Mutations in a minibinder against a low-complexity protein from Poribacteria bacterium

The target was a low-complexity protein from Poribacteria bacterium.

Target sequence: MAVSEHTIRADAVAEFVELRDTYLRGADLDDARLSFADLREAQLMDATMRDAQLNGADLRGAHLWRVDLTGSDLRAARMQGAQFGDAVLTSADLTGATLAGACLEGTVLTGVTLIACDLTGATYDDQTVLPDGFLPDQAGMIRIHWDQEKITPTSAQ

Starting binder sequence: MKSIEEVVKEILSADRKEMRKILEENKDRLDEIIYHMDKLNAKSLKFRFTYRRRHKVIDEIRK

Backbone model:
Amino acid sequence: MAVSEHTIRADAVAEFVELRDTYLRGADLDDARLSFADLREAQLMDATMRDAQLNGADLRGAHLWRVDLTGSDLRAARMQGAQFGDAVLTSADLTGATLAGACLEGTVLTGVTLIACDLTGATYDDQTVLPDGFLPDQAGMIRIHWDQEKITPTSAQ
Amino acid sequence: MKSIEEVVKEILSADRKEMRKILEENKDRLDEIIYHMDKLNAKSLKFRFTYRRRHKVIDEIRK
């Protein structure tokens, strides 16, 4: 099941594909079947992956800024150190996934299933939207302050 | 005209006002600029801290 970055498209059947370090910015991967794919360090900024099957995928260190993962299956995915800045994961299933040290600043996690999900050391900020009733401090997450200012007058501009 | 590499270096060291000015001056080359920034240091903490600002500005310019 060898598939190159040149052939990955929406609805692709690409289980176990090796896409490590691949440049996929803005790719349309909606409904893609990427279970157990090697996507370590892949550059997926601005891609759409709505309803994609990513169960068991290796996304360690992947660059997922502004990705749309709405409704995706991420069960047991390995996402340590992945960068989800401003991504949308609404209604994704993260059961058993590992997000240790992941970057979740601005990430929308509305309706996400987080059962047995490791979030130790994952970062978030005031723009992150967490599921109802979720307590990030108890999960070991770290709050990030991007625009922390001194206690001094601030320029009006 | 500055090279894409020079423009990217300036963007990565600029404050928000300078960054906006540079991006506006290079509006016709934004895809090349984005590509070079993606390849330089997408993993660094410093790159991550500024990513949101850069792309918000780029989105505003492209409106």
């Amino acid at each position: 099941m060898a598939v190159s970055e040149h052939t990955i498209r929406a609805d692709a059947v690409a289980e176990f594909v090796e896409l490590r370090d691949t440049y996929l910015r803005g790719a349309d991967l909606d409904d893609a079947r990427l279970s157990f794919a090697d996507l370590r360090e892949a550059q997926l900024m601005d891609a759409t992956m709505r309803d994609a099957q990513l169960n068991g995928a290796d996304l360690r260190g992947a660059h997922l800024w502004r990705v749309d993962l709405t409704g995706s299956d991420l069960r047991a995915a390995r996402m340590q150190g992945a960068q989800f800045g401003d991504a949308v994961l609404t209604s994704a299933d993260l059961t058993g996934a590992t997000l240790a040290g992941a970057c979740l600043e601005g990430t929308v996690l509305t309706g996400v299933t987080l059962i047995a999900c490791d979030l130790t050391g994952a970062t978030y900020d005031d723009q992150t939207v967490l599921p109802d009733g979720f307590l990030p401090d108890q999960a070991g997450m770290i709050r990030i302050h991007w625009d922390q200012e001194k206690i001094t007058p601030t320029s009006a501009q | 005209m500055k090279s894409i590499e020079e423009v990217v270096k300036e963007i990565l060291s600029a404050d928000r006002k300078e960054m906006r000015k540079i991006l506006e001056e290079n509006k016709d080359r934004l895809d090349e600029i984005i590509y070079h920034m993606d390849k330089l240091n997408a993993k660094s903490l410093k790159f991550r801290f500024t990513y949101r600002r850069r792309h918000k500005v780029i989105d505003e310019i492209r409106k």

All structures were modeled, and every effect on binding is a prediction drawn from them, not a measurement.

In step 1, predicted binding by the K43P variant resembled that of the starting design, which remained the baseline. Binder Lys43, in a loop, only grazed target Gln83. Proline did the same, although the binder shifted its position on the target.

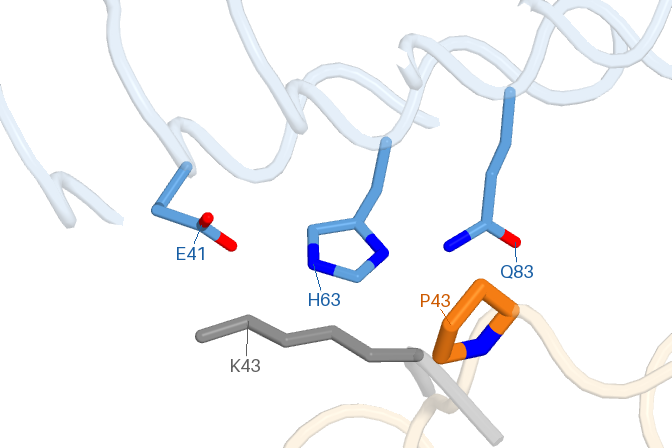
K43P near target Glu41, His63 and Gln83, with the old side chain in gray, the new one in orange and target residues in blue. Each close-up shows one of several predicted models, with close polar atoms joined by dashes; the discussion ignores those that don't recur across predictions.

With K39Q and N41K introduced in step 2, the predicted affinity rose. In the binder's loop, Asn41 had made no lasting contact, whereas Lys41 formed a salt bridge with target Asp21. In helix 3, Lys39 had brushed target Gln43, and Gln39 brushed target Tyr23 as well. Binder Lys43 also gained a hydrogen bond to the backbone of target Gly61 and packed against target Gln83. The new charge pair plausibly helped anchor the loop, but neither mutation was tested alone. Both were carried forward.

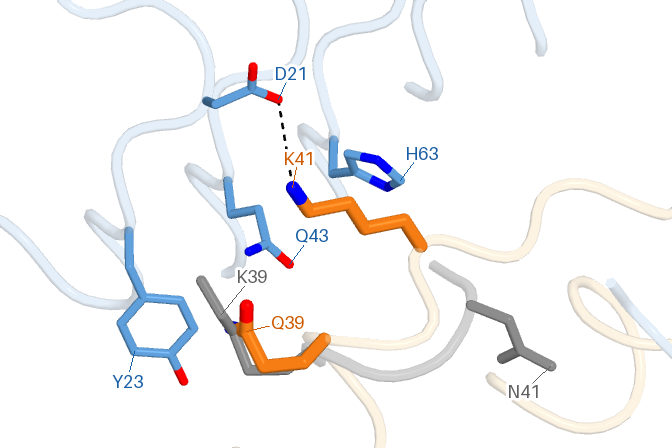
N41K and K39Q with target Asp21, Tyr23, Gln43 and His63.

With I22L in place in step 3, modeled binding was stronger than for the baseline, and the mutation was kept. Neither isoleucine nor leucine at this site in binder helix 2 engaged the target consistently, so the contacts did not explain the gain.

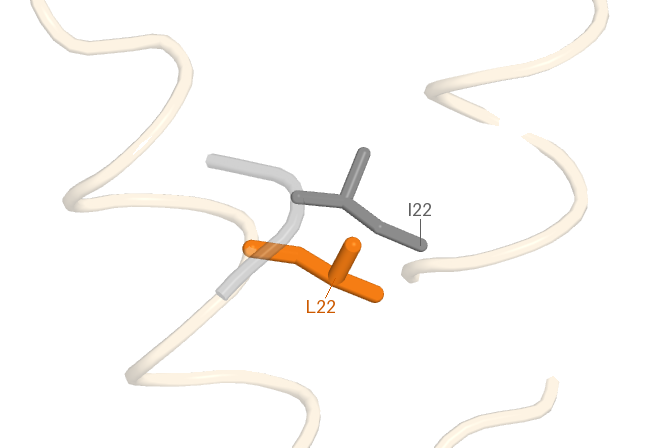
I22L, with no target residue near enough to be drawn.

In step 4, predicted binding by the I34E variant trailed far behind that of the baseline. Ile34, in binder helix 3, had rested against target Arg25. Glutamate kept that packing and added a salt bridge, and binder Gln39 gained a hydrogen bond to target Gln43. However, binder Lys43 lost its links to the target: a salt bridge with Glu41, a hydrogen bond to the Gly61 backbone and packing against His63. Complementary charge apparently did not offset the loss of a hydrophobic side chain and the loosening of the loop. Ile34 was retained.

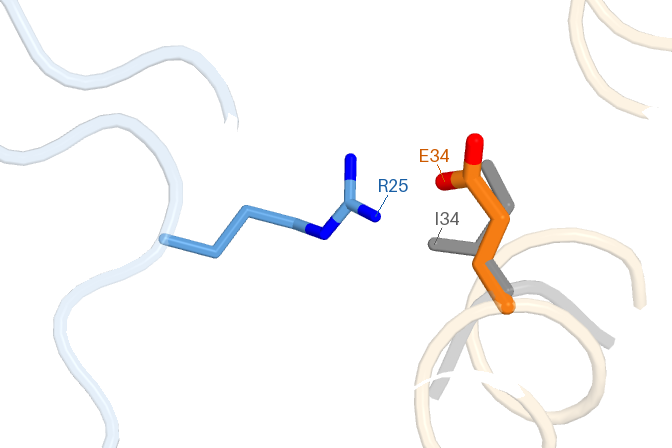
I34E beside target Arg25.

With S3T introduced in step 5, the computed affinity held steady, and the baseline was unchanged. This loop position near the binder's amino terminus had no persistent target contact as either serine or threonine.

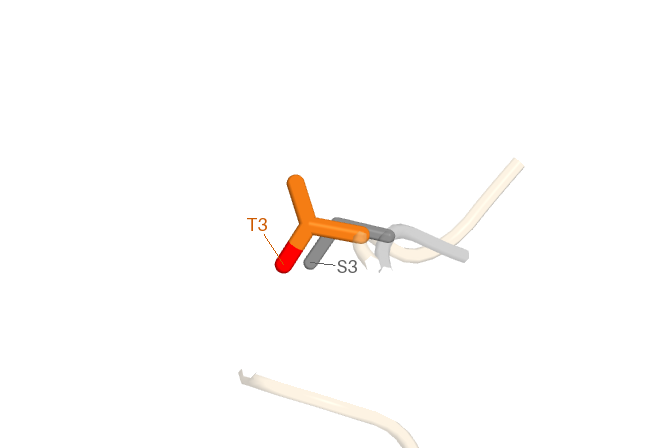
S3T, with no target residue within drawing range.

With E5K and F49N in place in step 6, predicted binding was much weaker than for the baseline, and both were discarded. In binder helix 4, Phe49 had packed against target Trp146 and Glu149, while asparagine reached only Trp146. Binder Lys43 lost its hold on target Gly61 and Gln83, although binder Leu45 and Arg52 gained packing against target Ile144 and Trp65, respectively. A small polar amide is probably a poorer partner for tryptophan than an aromatic ring. Position 5, in binder helix 1, made no stable target contact before or after, but an effect of its charge reversal could not be excluded.

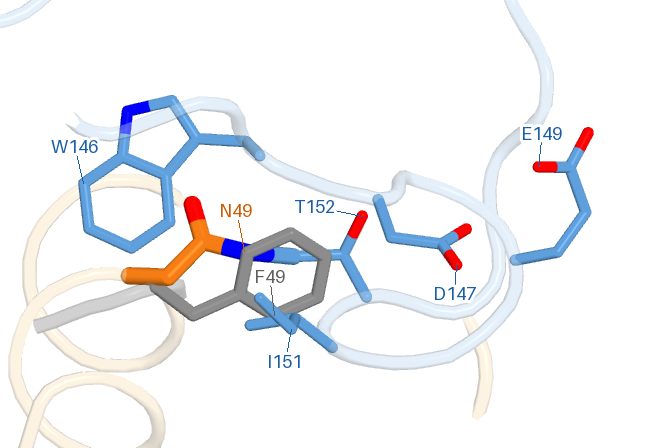
F49N with target Trp146, Asp147, Glu149, Ile151 and Thr152.

In step 7, modeled binding by the F47W variant resembled that of the baseline, and Phe47 stayed. Neither aromatic side chain at this site in binder helix 4 settled against the target. Binder Arg52 gained packing against target Trp65 without evident benefit.

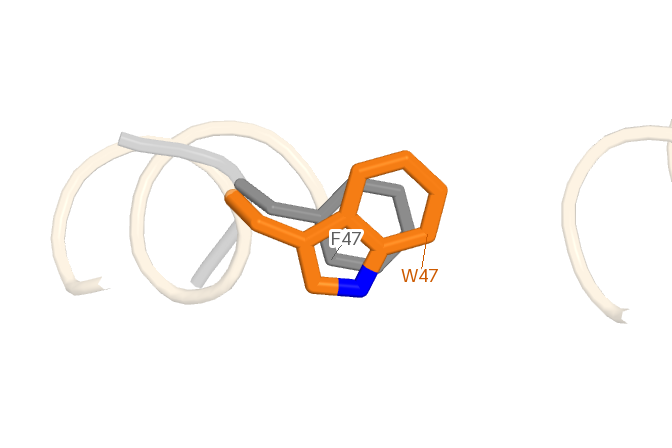
F47W, with no target residue close enough to show.

With Y35V and Q39M introduced in step 8, the predicted affinity fell, and neither was adopted. Tyr35, in binder helix 3, had lain against target Tyr23, which the shorter valine scarcely reached. Binder Met39 packed against that ring instead, and binder Arg53 gained a hydrogen bond to the backbone of target Gln148. These contacts may have been a poor exchange for the aromatic pairing, although the two mutations were not separated.

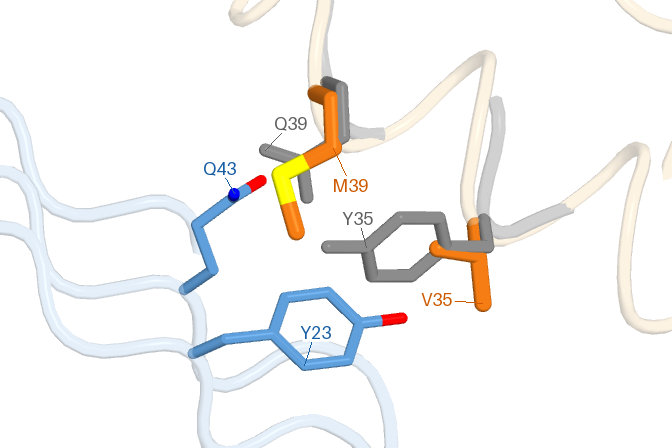
Q39M and Y35V with target Tyr23 and Gln43.

With R52E in place in step 9, computed binding was far weaker than for the baseline, and the mutation was rejected. Arg52, in binder helix 4, had formed salt bridges with target Asp86 and Asp125 and packed against target Asp86 and Gln127. The variant could not be placed reliably on the target. Glutamate would bring negative charge to an acidic patch, so repulsion and the loss of the salt bridges were likely causes.

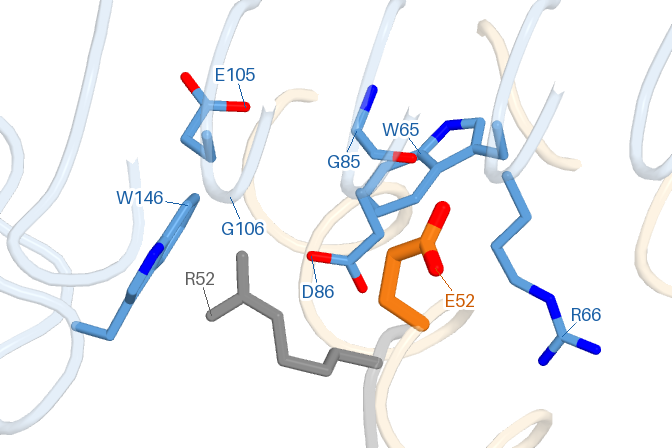
R52E laid onto the earlier design's pose, with target Trp65, Arg66, Gly85, Asp86, Glu105, Gly106 and Trp146.

In step 10, predicted binding by the I34Y variant fell far short of that of the baseline, which was kept. Binder Ile34 had packed against target Arg25, but tyrosine yielded no dependable model of the complex, leaving its contacts unknown. Together with I34E, this suggested that the site suited a moderately sized aliphatic side chain better than an acidic or bulky aromatic one.

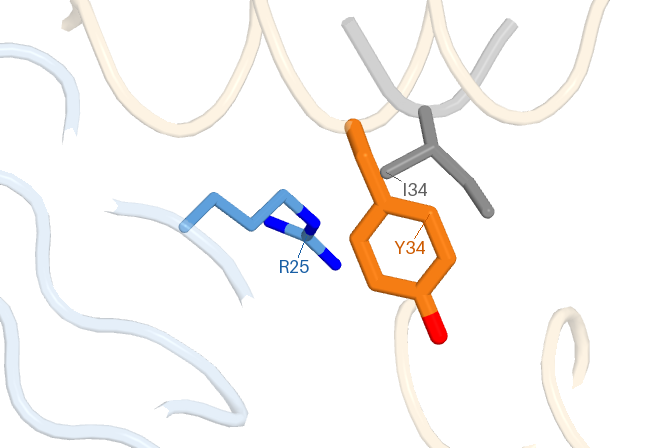
I34Y beside target Arg25.

With H55N introduced in step 11, the modeled affinity rose, and the variant became the baseline. Histidine and asparagine at this site in binder helix 4 both packed against target Arg66. The differences lay elsewhere: binder Asp38 gained a backbone hydrogen bond to target Gln43, binder Gln39 also hydrogen-bonded to that residue, and binder Leu45 packed against target Ile144. The smaller side chain may have let helices 3 and 4 sit more snugly on the target.

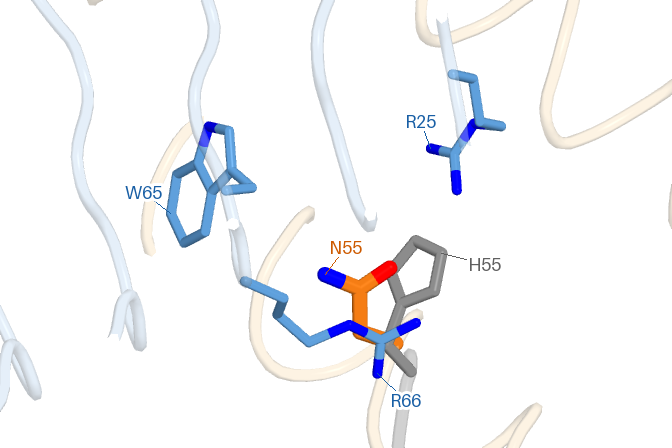
H55N with target Arg25, Trp65 and Arg66.

With Y51F in place in step 12, predicted binding was much weaker than for the baseline, so tyrosine was retained. Tyr51, in binder helix 4, had hydrogen-bonded to target Arg25 and packed against target Trp65. Phenylalanine lacks only the hydroxyl, yet it kept neither contact. Binder Gln39 and Lys43 lost their hydrogen bonds to target Gln43 and Gly61. Binder Phe49 replaced Leu45 against target Ile144, and binder Arg52 gained packing against target Glu105. The hydroxyl probably held the ring in position and helped align the wider interface.

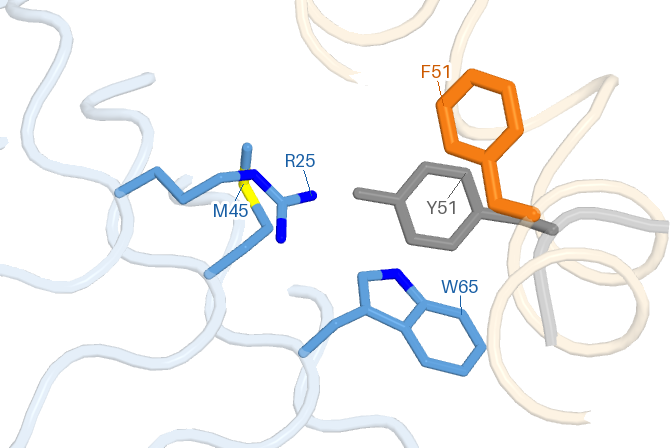
Y51F with target Arg25, Met45 and Trp65.

In step 13, computed binding by the R48H variant trailed that of the baseline by a wide margin, and the mutation was dropped. Arg48, in binder helix 4, had packed against target Trp65 and Cys103 and formed a salt bridge with target Glu105. Histidine kept the packing and hydrogen-bonded to target Gln83, but the salt bridge disappeared. So did the hydrogen bonds from binder Asp38 and Gln39 to target Gln43, and from binder Lys43 to target Gly61. Being shorter and mostly neutral, histidine was presumably a poor partner for the glutamate.

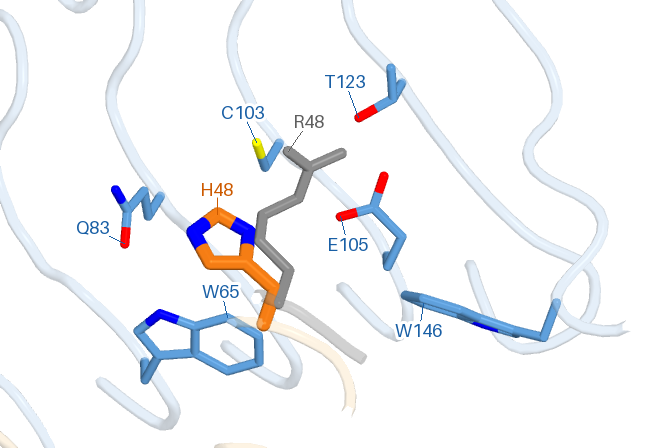
R48H with target Trp65, Gln83, Cys103, Glu105, Thr123 and Trp146.

With L45R introduced in step 14, the predicted affinity held steady, and Leu45 remained in binder helix 4. Arginine preserved leucine's packing against target Ile144 and Trp146, perhaps through its long aliphatic stem. Its added hydrogen bond to the backbone of target His145 brought no clear advantage.

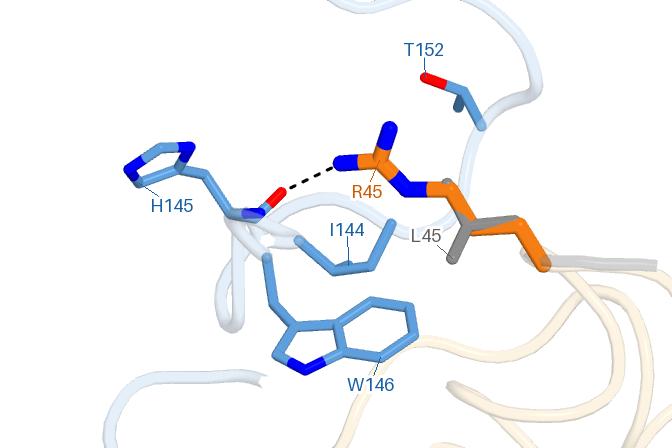
L45R with target Ile144, His145, Trp146 and Thr152.

With I34V and R52M in place in step 15, modeled binding was far weaker than for the baseline, and neither was kept. Binder Val34 still rested against target Arg25. Binder Met52 packed against target Trp65 and Glu105 but could not reproduce arginine's salt bridges with target Asp86 and Asp125. New packing of binder Phe49 against target Gln148 did not compensate. The missing positive charge was the likelier cause, in line with R52E, although valine may have contributed.

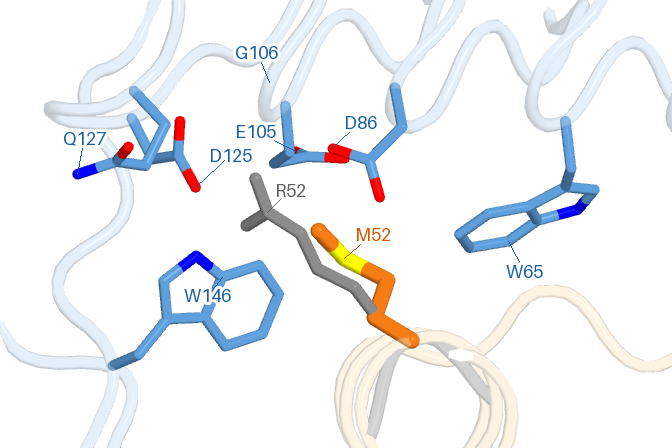
R52M with target Trp65, Asp86, Glu105, Gly106, Asp125, Gln127 and Trp146.

In step 16, predicted binding by the K43V variant trailed that of the baseline, and lysine stayed. Binder Lys43 had hydrogen-bonded to the backbone of target Gly61 and packed against target Gly61 and Gln83, whereas valine only skimmed Gln83. Binder Asp38 and Gln39 also lost their hydrogen bonds to target Gln43, and binder Leu45 parted from target Trp146. Proline may have been tolerated here in step 1 because the lysine then had little contact to lose.

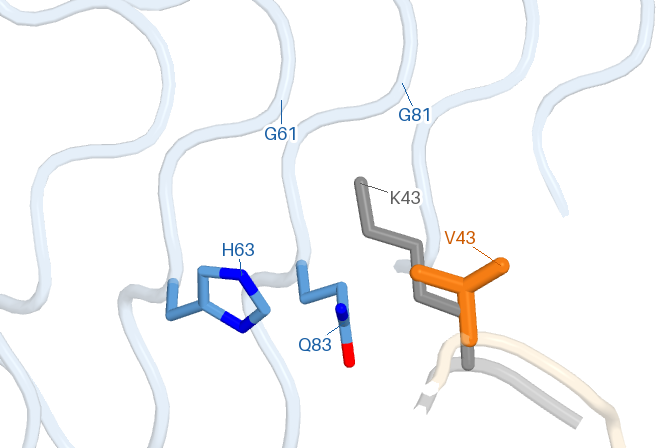
K43V with target Gly61, His63, Gly81 and Gln83.

With D38N and R48Q introduced in step 17, the computed affinity fell sharply, and both were rejected. Asp38, in binder helix 3, had engaged the target through a salt bridge with Arg25, a hydrogen bond to Tyr23, a backbone hydrogen bond to Gln43 and packing against Tyr23 and Met45. Binder Arg48 had paired with target Glu105. With both charges replaced by neutral amides, no trustworthy binding arrangement emerged. Loss of the salt bridges was a plausible reason, but the share of each mutation was unknown.

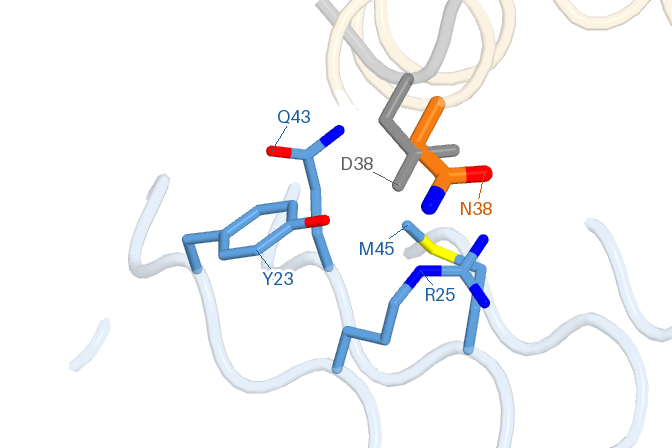
D38N laid onto the earlier design's pose, with target Tyr23, Arg25, Gln43 and Met45.

With R52Y in place in step 18, predicted binding was much weaker than for the baseline, and arginine was retained. Binder Arg52 had packed against target Trp65 and Asp86 and formed salt bridges with target Asp86 and Asp125, whereas the variant's placement was uncertain. Like glutamate and methionine, tyrosine lacked the positive charge that this acidic patch appeared to require.

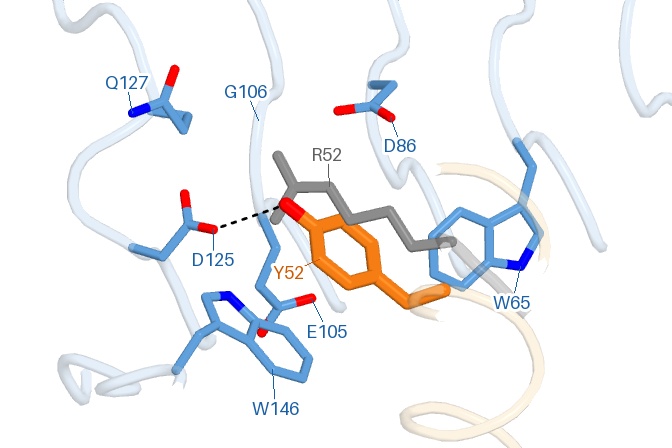
R52Y with target Trp65, Asp86, Glu105, Gly106, Asp125, Gln127 and Trp146.

The best design carried I22L, K39Q, N41K and H55N. It was predicted to bind far better than the starting design, and its interface was modeled with confidence.

Final binder sequence: MKSIEEVVKEILSADRKEMRKLLEENKDRLDEIIYHMDQLKAKSLKFRFTYRRRNKVIDEIRK

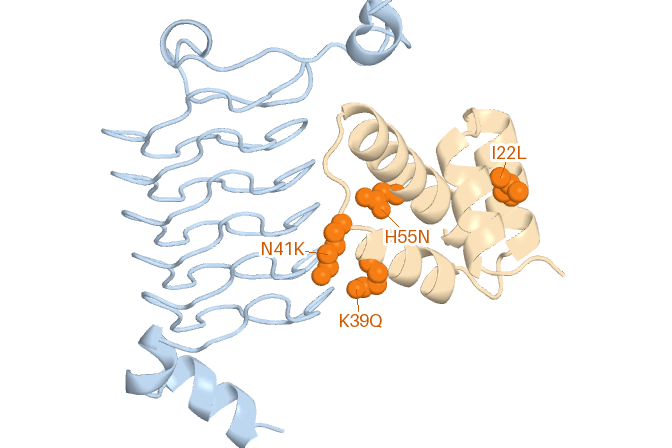
The whole final complex, with the target in pale blue, the binder in pale orange and side chains that differ from the start as orange spheres.

Overall, the predictions favored a binder whose helix 4 met the target's acidic residues with long, positively charged side chains: Arg48 for target Glu105, and Arg52 for target Asp86 and Asp125. Around target Arg25, they favored the aliphatic binder Ile34 and the hydroxyl-bearing binder Tyr51. Acidic binder Asp38 also appeared to belong there, as did aromatic binder Tyr35 and Phe49 against target Tyr23 and Trp146, although these were changed only in paired mutations. The preferred loop kept Lys43 against target Gly61 and Gln83, accompanied by the binder pair Gln39 and Lys41. Beside target Arg66, binder Asn55 was favored over histidine, while binder position 45 accepted leucine or arginine against target Ile144 and Trp146.

On the binder, the predictions argued against removing the positive charge at 48 or 52, deleting the hydroxyl at 51, placing glutamate or tyrosine at 34, or replacing an engaged Lys43 with valine. They also disfavored gaining a local salt bridge or hydrogen bond at the cost of established contacts elsewhere in the interface.